Reading an antibody interface with a YHS domain protein

The starting design is an antibody Fv, with heavy (HC) and light (LC) variable domains, that lies across several loops and adjoining helical residues of its target, a YHS domain protein from Bacteroidota. All structures and binding outcomes here are computed, and none is measured.

Target sequence: MRKLIFKLMLLYASFLQAQTNQKNGVAIEGHDPVAYFTMNKAVRGSKQLQAKFEDATYYFATIDNKRLFEENPRKYIPQYGGYCAYGMSNGYKAPIEPEAFTIVDGKLYLNYNLEVRKEWQKERDERIKRADANWNKMHKK

Starting design: VH: QVQLVQSGAEVKKPGASVKVSCKAFGYMFTSYFMHWVRQAPGQGLEWVGWIGFDYVSTRYAQKFQGRVTMTRDTSISTAYMELSRLRSDDTAVYYCARLGYTHGEARFSWGQGTMVTVSS VL: DIQMTQSPSSVSASVGDRVTIACQASQYEFARINWYQQRPGKAPQLLIYKTSKQQSGVPSRFSGSGSGTDFTLTINSLQPEDFATYYCQQEFMMILTFGGGTKLEIK

The two are predicted to dock like this:
């Protein structure tokens, strides 16, 4: 009974958690979500230092970063499930490059690449507003 | 070894529809977007659109808007492109292609192409 | 709308020659350009991506360069298998724009 309920919960969570941008189950192409905030750069994590949150696995560069993430994952995960913020402002999910990031008001935003990030920053406040609305609409319950 | 295997050639009359399939092997299908590109005989390459990791995420070239629908079935790692209201200038080879990047390295693979002939 | 102007549309050359193919993008000063080779009856094959990065398995005689809106593919010392059609391609938010192609023919 508990194993069946747990399996049903995992299947249900998998079905509902198809929201995170991931490759082979790993978010942000294996880059450390905490390092964006503590080091202001894209840093590759280690497979040996990982944690699962919702439908994806995150890698970390240090055990301290893994601990910080586990204490408050939502503080460090990228906006829009880790999809491109520019793309989300236009109403669609697009991939990202880990180095194309910006932190605004304590939130991590990722972009398709550095060129798109440059275009995104020209109208950043309006694009965030539109992306927030589009993301909420896509995932409205 | 990544491989994209497309459905066979189609001969259609003007006004009909065609649905081309593209089955993926050797990679996690949901980790990459799928592009569709066509090439009329003796002509250059023309982008048709892409479908994302969930199939509600699509983008089509303006030329095909309203006539093309891209879908996918993740349970069998297969992408589809359906083109409706066919006309003779839709005669082309249609390619599916994974044109993505991982860790900054290109992960490009092309299907073998599907010839679609539209003739009276 | 992004436009890709590729020149020349065809080139006649001999084995051993150096050939340069040009591509000009109409927008986005920092465009990333991919270059493809396509042999008759085959799918395109990636040669160069991100303007100058050589794809694995591509012979060293193929090189890409450029910046801003002007880009080139150079083939040093042509080989018999290099007679094909070449395409440049720009990408922005996964919108792909191909150049018109350059047919490289044996002289």

Numbering is sequential along each chain and follows no antibody scheme. Binder residues are marked HC or LC, and unmarked residues belong to the target. HC Phe33 and LC Met94 both rest on Ala94 and Pro95, while HC Trp50, HC Phe53 and LC Met93 meet target tyrosines. CDR-H3 hydrogen-bonds through its backbone to Lys23 and Glu29, and LC Arg32 pairs with Glu97. Each variant is built on, and compared with, the best design so far, called the working design.

We begin with LC p.Met94Phe in CDR-L3, where the methionine touches Ala94, Pro95 and Tyr112. This mutation is predicted to be highly beneficial for binding, and it enters the working design. The phenylalanine keeps Ala94 and Tyr112, leaves Pro95 and reaches Tyr86 and Val116. A rigid ring probably fills this tyrosine-lined patch better than a flexible chain. Nearby, HC Phe53 gains contact with Lys93, Ala94 and Pro95, although HC Arg59 loses its hydrogen bond to Tyr92 and LC Phe92 leaves Tyr86 and Val116.

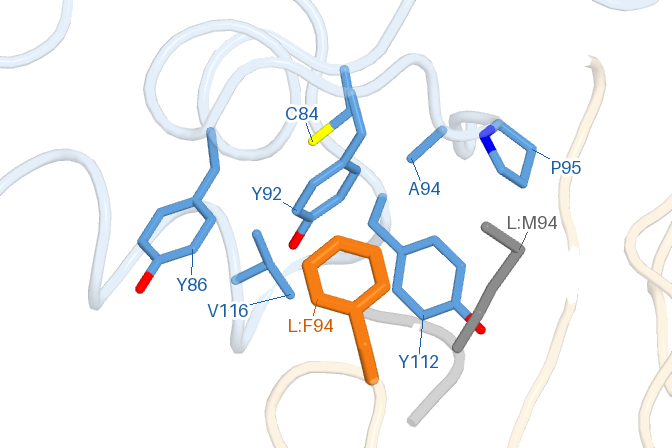
LC p.Met94Phe among Tyr86, Ala94, Tyr112 and Val116, with the old side chain gray, the new one orange and target residues blue. Here and below, any dashes link polar atoms that lie close in one sampled model; the text follows the consensus of the predictions, so the two can differ.

HC p.Phe53Tyr adds a hydroxyl to the CDR-H2 ring that now lies against Tyr83, Lys93, Ala94 and Pro95. Given this mutation, the binder is expected to bind far worse. The tyrosine retains only Tyr83 and Pro95, which suggests that the site cannot comfortably house the extra polar group.

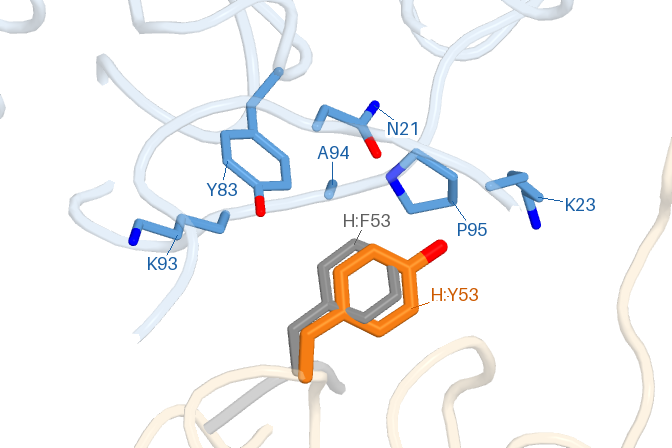
HC p.Phe53Tyr beside Tyr83, Lys93, Ala94 and Pro95.

The next variant combines HC p.Ser31Tyr, HC p.Tyr32Trp and LC p.Glu29Tyr. HC Ser31 rests on Lys23, HC Tyr32 grazes it, and LC Glu29 forms a salt bridge with Lys118. The predicted hold on the target loosens greatly. No reliable bound arrangement emerges, so the added bulk and the missing charge are only suspects, and no single mutation can be blamed.

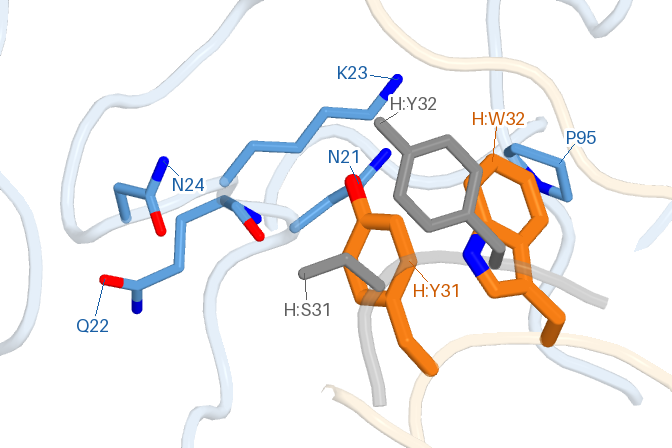
HC p.Ser31Tyr and HC p.Tyr32Trp near Gln22, Lys23 and Asn24.

HC p.Tyr101Phe removes the hydroxyl from a CDR-H3 residue whose backbone hydrogen-bonds to Lys23. The change is predicted to be severely detrimental, and the binder can no longer be placed with confidence. The contacts do not explain this, since phenylalanine offers the same backbone.

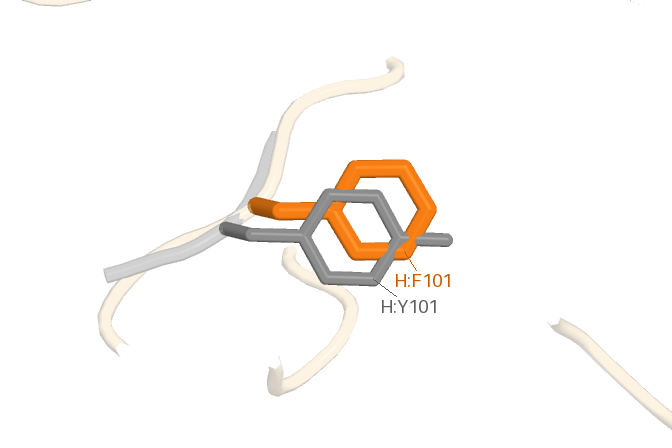
HC p.Tyr101Phe, with no target residue close enough to be drawn.

In CDR-L1, LC p.Tyr28Glu replaces a ring that leans on Glu115 in the working design. The variant is expected to bind much worse. The new glutamate finds no lasting partner, LC Phe30 leaves Leu114, and HC His103 loses a backbone hydrogen bond to Arg44. Lost packing and repulsion from the acidic Glu115 are both plausible causes.

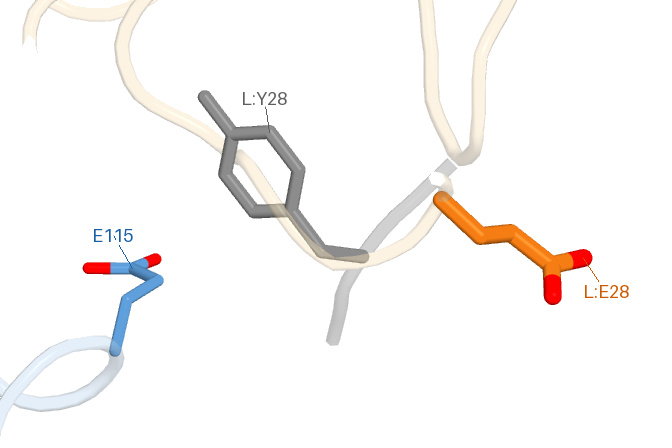
LC p.Tyr28Glu with Glu115.

HC p.Tyr101Gln puts a flexible amide at the position whose backbone binds Lys23. With it, the modelled hold weakens sharply, and no dependable complex is found. Polarity alone apparently cannot stand in for this tyrosine.

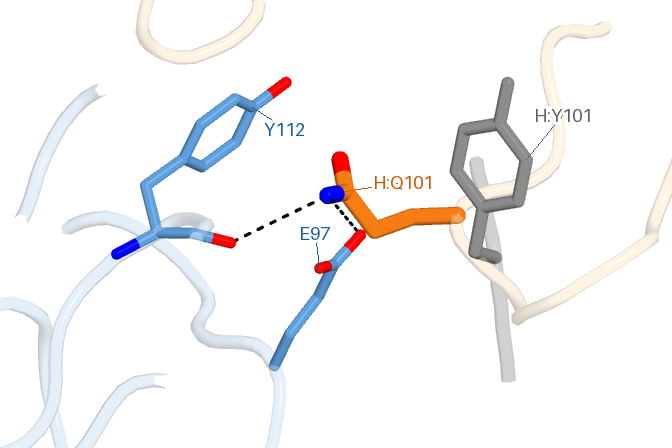
HC p.Tyr101Gln with Glu97 and Tyr112.

Now take HC p.His103Asp, LC p.Phe30Ser and LC p.Arg32Tyr together. The histidine hydrogen-bonds to Glu29 and Arg44, the phenylalanine covers Leu114 and Glu115, and the arginine pairs with Glu97. The combination is predicted to be detrimental. The aspartate forms a salt bridge with Arg44 but sits near the like charge of Glu29, the serine only brushes Glu115, and the tyrosine hydrogen-bonds to Glu97 and touches Asn113. LC Lys50 takes up a salt bridge with Glu97, while LC Glu29 loses its own with Lys118. Repulsion and lost packing may outweigh the gains, though the mutations cannot be judged separately.

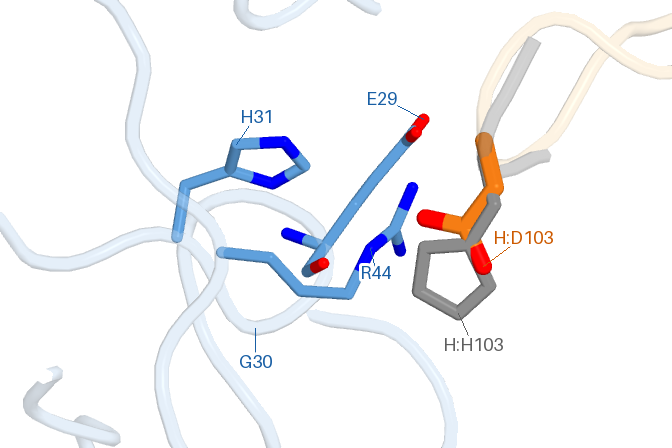
HC p.His103Asp beside Glu29, His31 and Arg44.

HC p.Ser57Tyr enlarges a small CDR-H2 residue that sits against Tyr92. Given this mutation, the binder is predicted to bind far worse. Its position on the target becomes uncertain, perhaps because there is no room for another ring beside Tyr92.

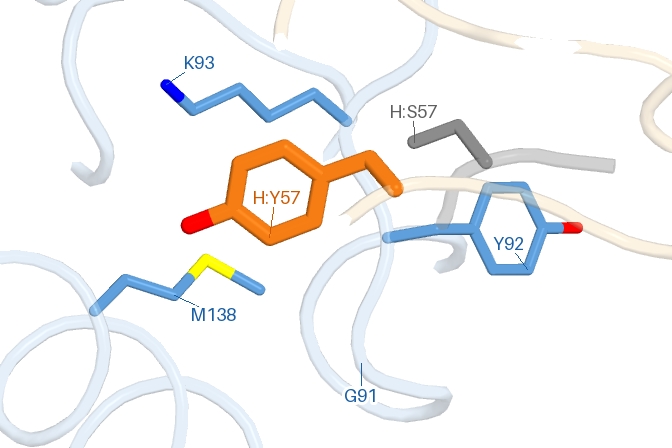
HC p.Ser57Tyr near Gly91, Tyr92 and Lys93.

Another variant carries HC p.Ser31Arg, HC p.Phe33Pro and LC p.Glu29Asp. The serine touches Lys23, the phenylalanine covers Ala94 and Pro95, and the glutamate pairs with Lys118. The computed hold loosens drastically, leaving no trustworthy structure to inspect. Arginine could repel Lys23, proline could distort CDR-H1, and aspartate could fall short of its partner, but these remain guesses.

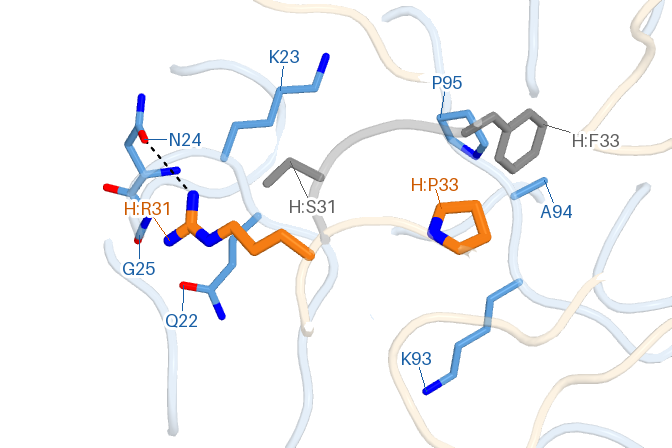
HC p.Ser31Arg and HC p.Phe33Pro with Lys23, Ala94 and Pro95.

HC p.Thr102Arg, HC p.His103Asn and LC p.Arg32Leu alter, respectively, a residue touching Lys23, one bonded to Glu29 and Arg44, and the partner of Glu97. Together they are predicted to be strongly detrimental. No binding mode is well defined. Adding positive charge near Lys23 while removing it near Glu97 may contribute.

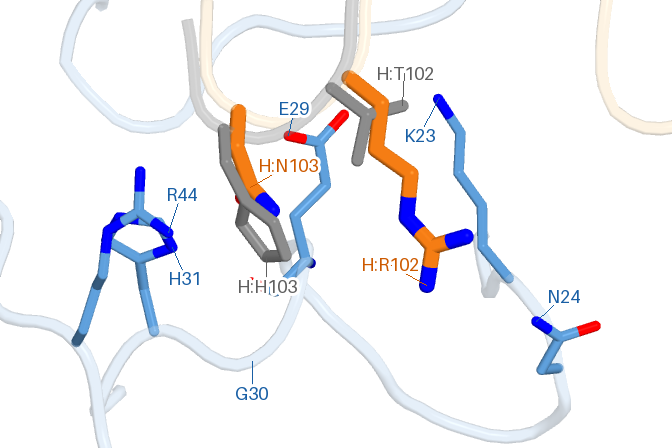
HC p.Thr102Arg and HC p.His103Asn near Lys23, Glu29 and Arg44.

Consider HC p.Asp54Val with LC p.Phe30Met and LC p.Glu91Met. The aspartate skims Lys93, the phenylalanine lies on Leu114 and Glu115, and the glutamate both packs against Tyr112 and hydrogen-bonds to it. This variant is expected to bind much worse. The valine makes no stable contact, LC Met30 keeps only Glu115, and LC Met91 scarcely reaches Tyr112. The binder shifts, and CDR-H3 loses contacts with Lys23 and Arg44. The bond to Tyr112 may help set the orientation, although this variant does not isolate it.

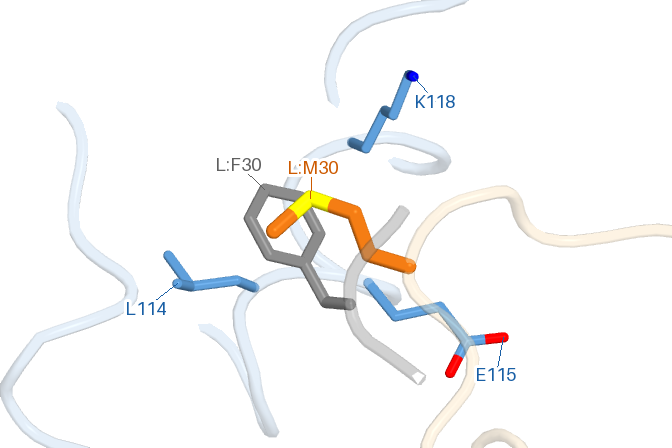
LC p.Phe30Met beside Leu114, Glu115 and Lys118.

LC p.Arg32Gly, made alone, removes the side chain that forms a salt bridge with Glu97. The predicted hold loosens. Glycine makes no lasting contact, and its neighbours LC Tyr28 and LC Glu29 let go of Glu115 and Lys118. LC Lys50 again pairs with Glu97, but apparently does not make up for the arginine. A more flexible loop may add to the cost.

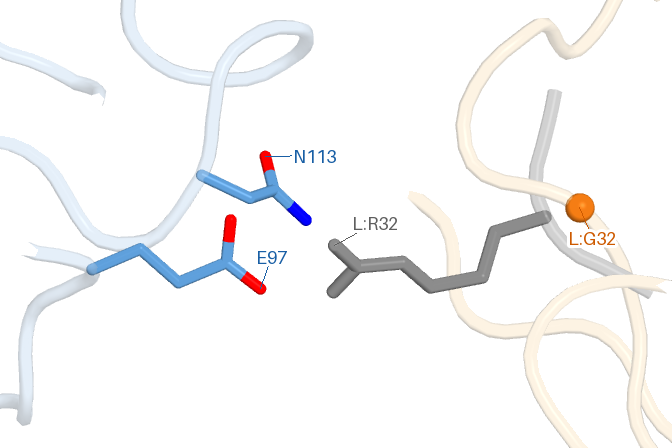
LC p.Arg32Gly with Glu97 and Asn113.

HC p.Tyr101Leu tries a branched, nonpolar side chain where the backbone bonds to Lys23. It is predicted to be very detrimental, with no convincing placement of the binder. Since phenylalanine, glutamine and leucine all fare badly, ring and hydroxyl together may support the shape of CDR-H3, something the target contacts cannot confirm.

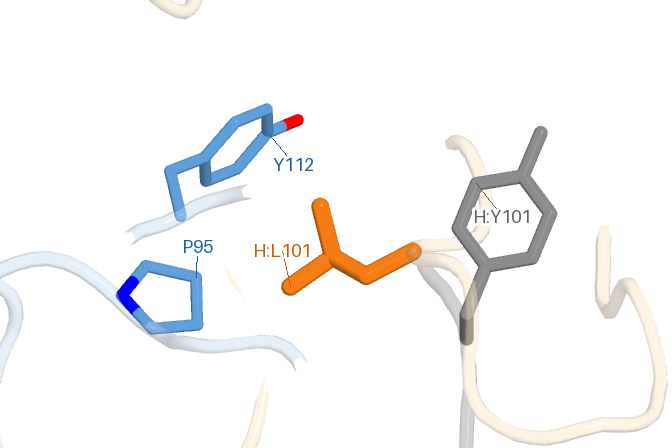
HC p.Tyr101Leu with Pro95 and Tyr112.

Next come HC p.Phe33Trp, LC p.Phe30Ser and LC p.Met93Leu. HC Phe33 covers Ala94 and Pro95, LC Phe30 meets Leu114 and Glu115, and LC Met93 touches Tyr86, Val116 and Glu119. Given these mutations, the binder is predicted to bind better, and all three join the working design. The tryptophan keeps the old contacts, reaches Tyr92 and hydrogen-bonds to the backbone of Lys93, as an indole NH can and a phenyl ring cannot. The leucine preserves the methionine's contacts, and the serine only grazes Glu115. LC Lys50 gains a salt bridge with Glu97, while LC Glu29 loses its bridge to Lys118. Tryptophan is a plausible source of the gain, but the result belongs to the set.

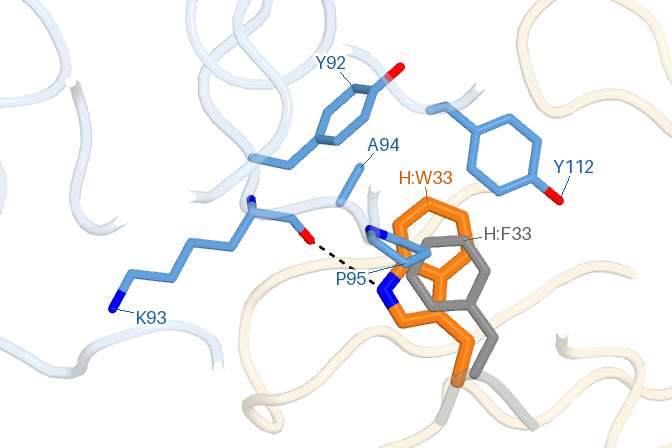
HC p.Phe33Trp beside Tyr92, Lys93, Ala94 and Pro95.

On this background we examine HC p.Tyr55Glu, LC p.Ile33Leu and LC p.Phe92Arg. Of the old residues, only the phenylalanine steadily touches the target, at Glu119. With these mutations, the modelled hold loosens. Yet the arginine forms salt bridges with Glu115 and Glu119, so the contacts do not account for the result. Exposed salt bridges often gain little in water, and the other mutations might disturb their loops.

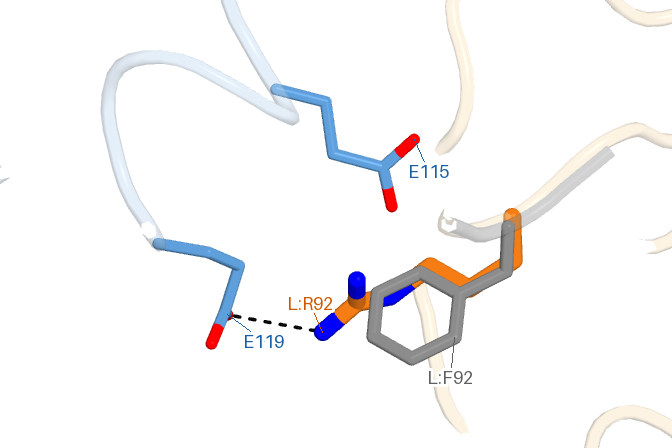
LC p.Phe92Arg with Glu115 and Glu119.

The best design overall carries HC p.Phe33Trp, LC p.Phe30Ser, LC p.Met93Leu and LC p.Met94Phe. It is predicted to bind far better than the starting design, and its interface is modelled with confidence.

Final design: VH: QVQLVQSGAEVKKPGASVKVSCKAFGYMFTSYWMHWVRQAPGQGLEWVGWIGFDYVSTRYAQKFQGRVTMTRDTSISTAYMELSRLRSDDTAVYYCARLGYTHGEARFSWGQGTMVTVSS VL: DIQMTQSPSSVSASVGDRVTIACQASQYESARINWYQQRPGKAPQLLIYKTSKQQSGVPSRFSGSGSGTDFTLTINSLQPEDFATYYCQQEFLFILTFGGGTKLEIK

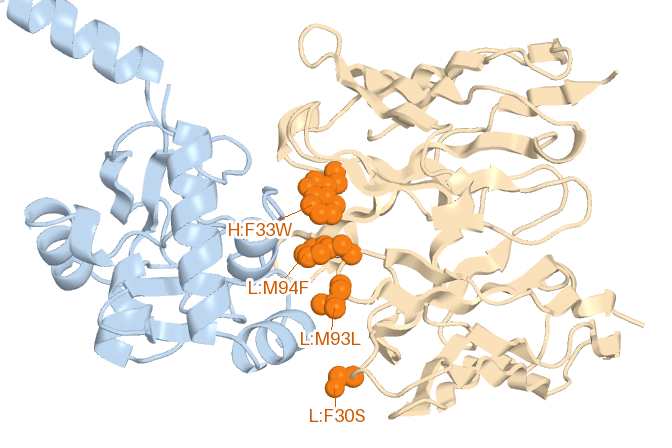
The whole final complex, with the target pale blue, the binder pale orange and the side chains that differ from the start as orange spheres.

Against this target, the predictions favor an aromatic centre over the Tyr92 to Pro95 loop and the nearby Tyr83, Tyr86 and Tyr112. LC Phe94 and HC Phe53 have the most direct support, with HC Trp50 packing alongside them. HC Trp33 and the nonpolar LC Leu93 are favored as part of a set with LC Ser30. Around that centre, the predictions favor tyrosine at HC 101, arginine at LC 32 facing Glu97, a small residue at HC 57, and tyrosine over glutamate at LC 28. The hydrogen-bonding HC His103 and LC Glu91 also look worth keeping, though only combined mutations test them. The changes to avoid, by these predictions, are a hydroxyl on HC Phe53, bulk at HC 57, an acid at LC 28 near Glu115, and the loss of HC Tyr101 or LC Arg32.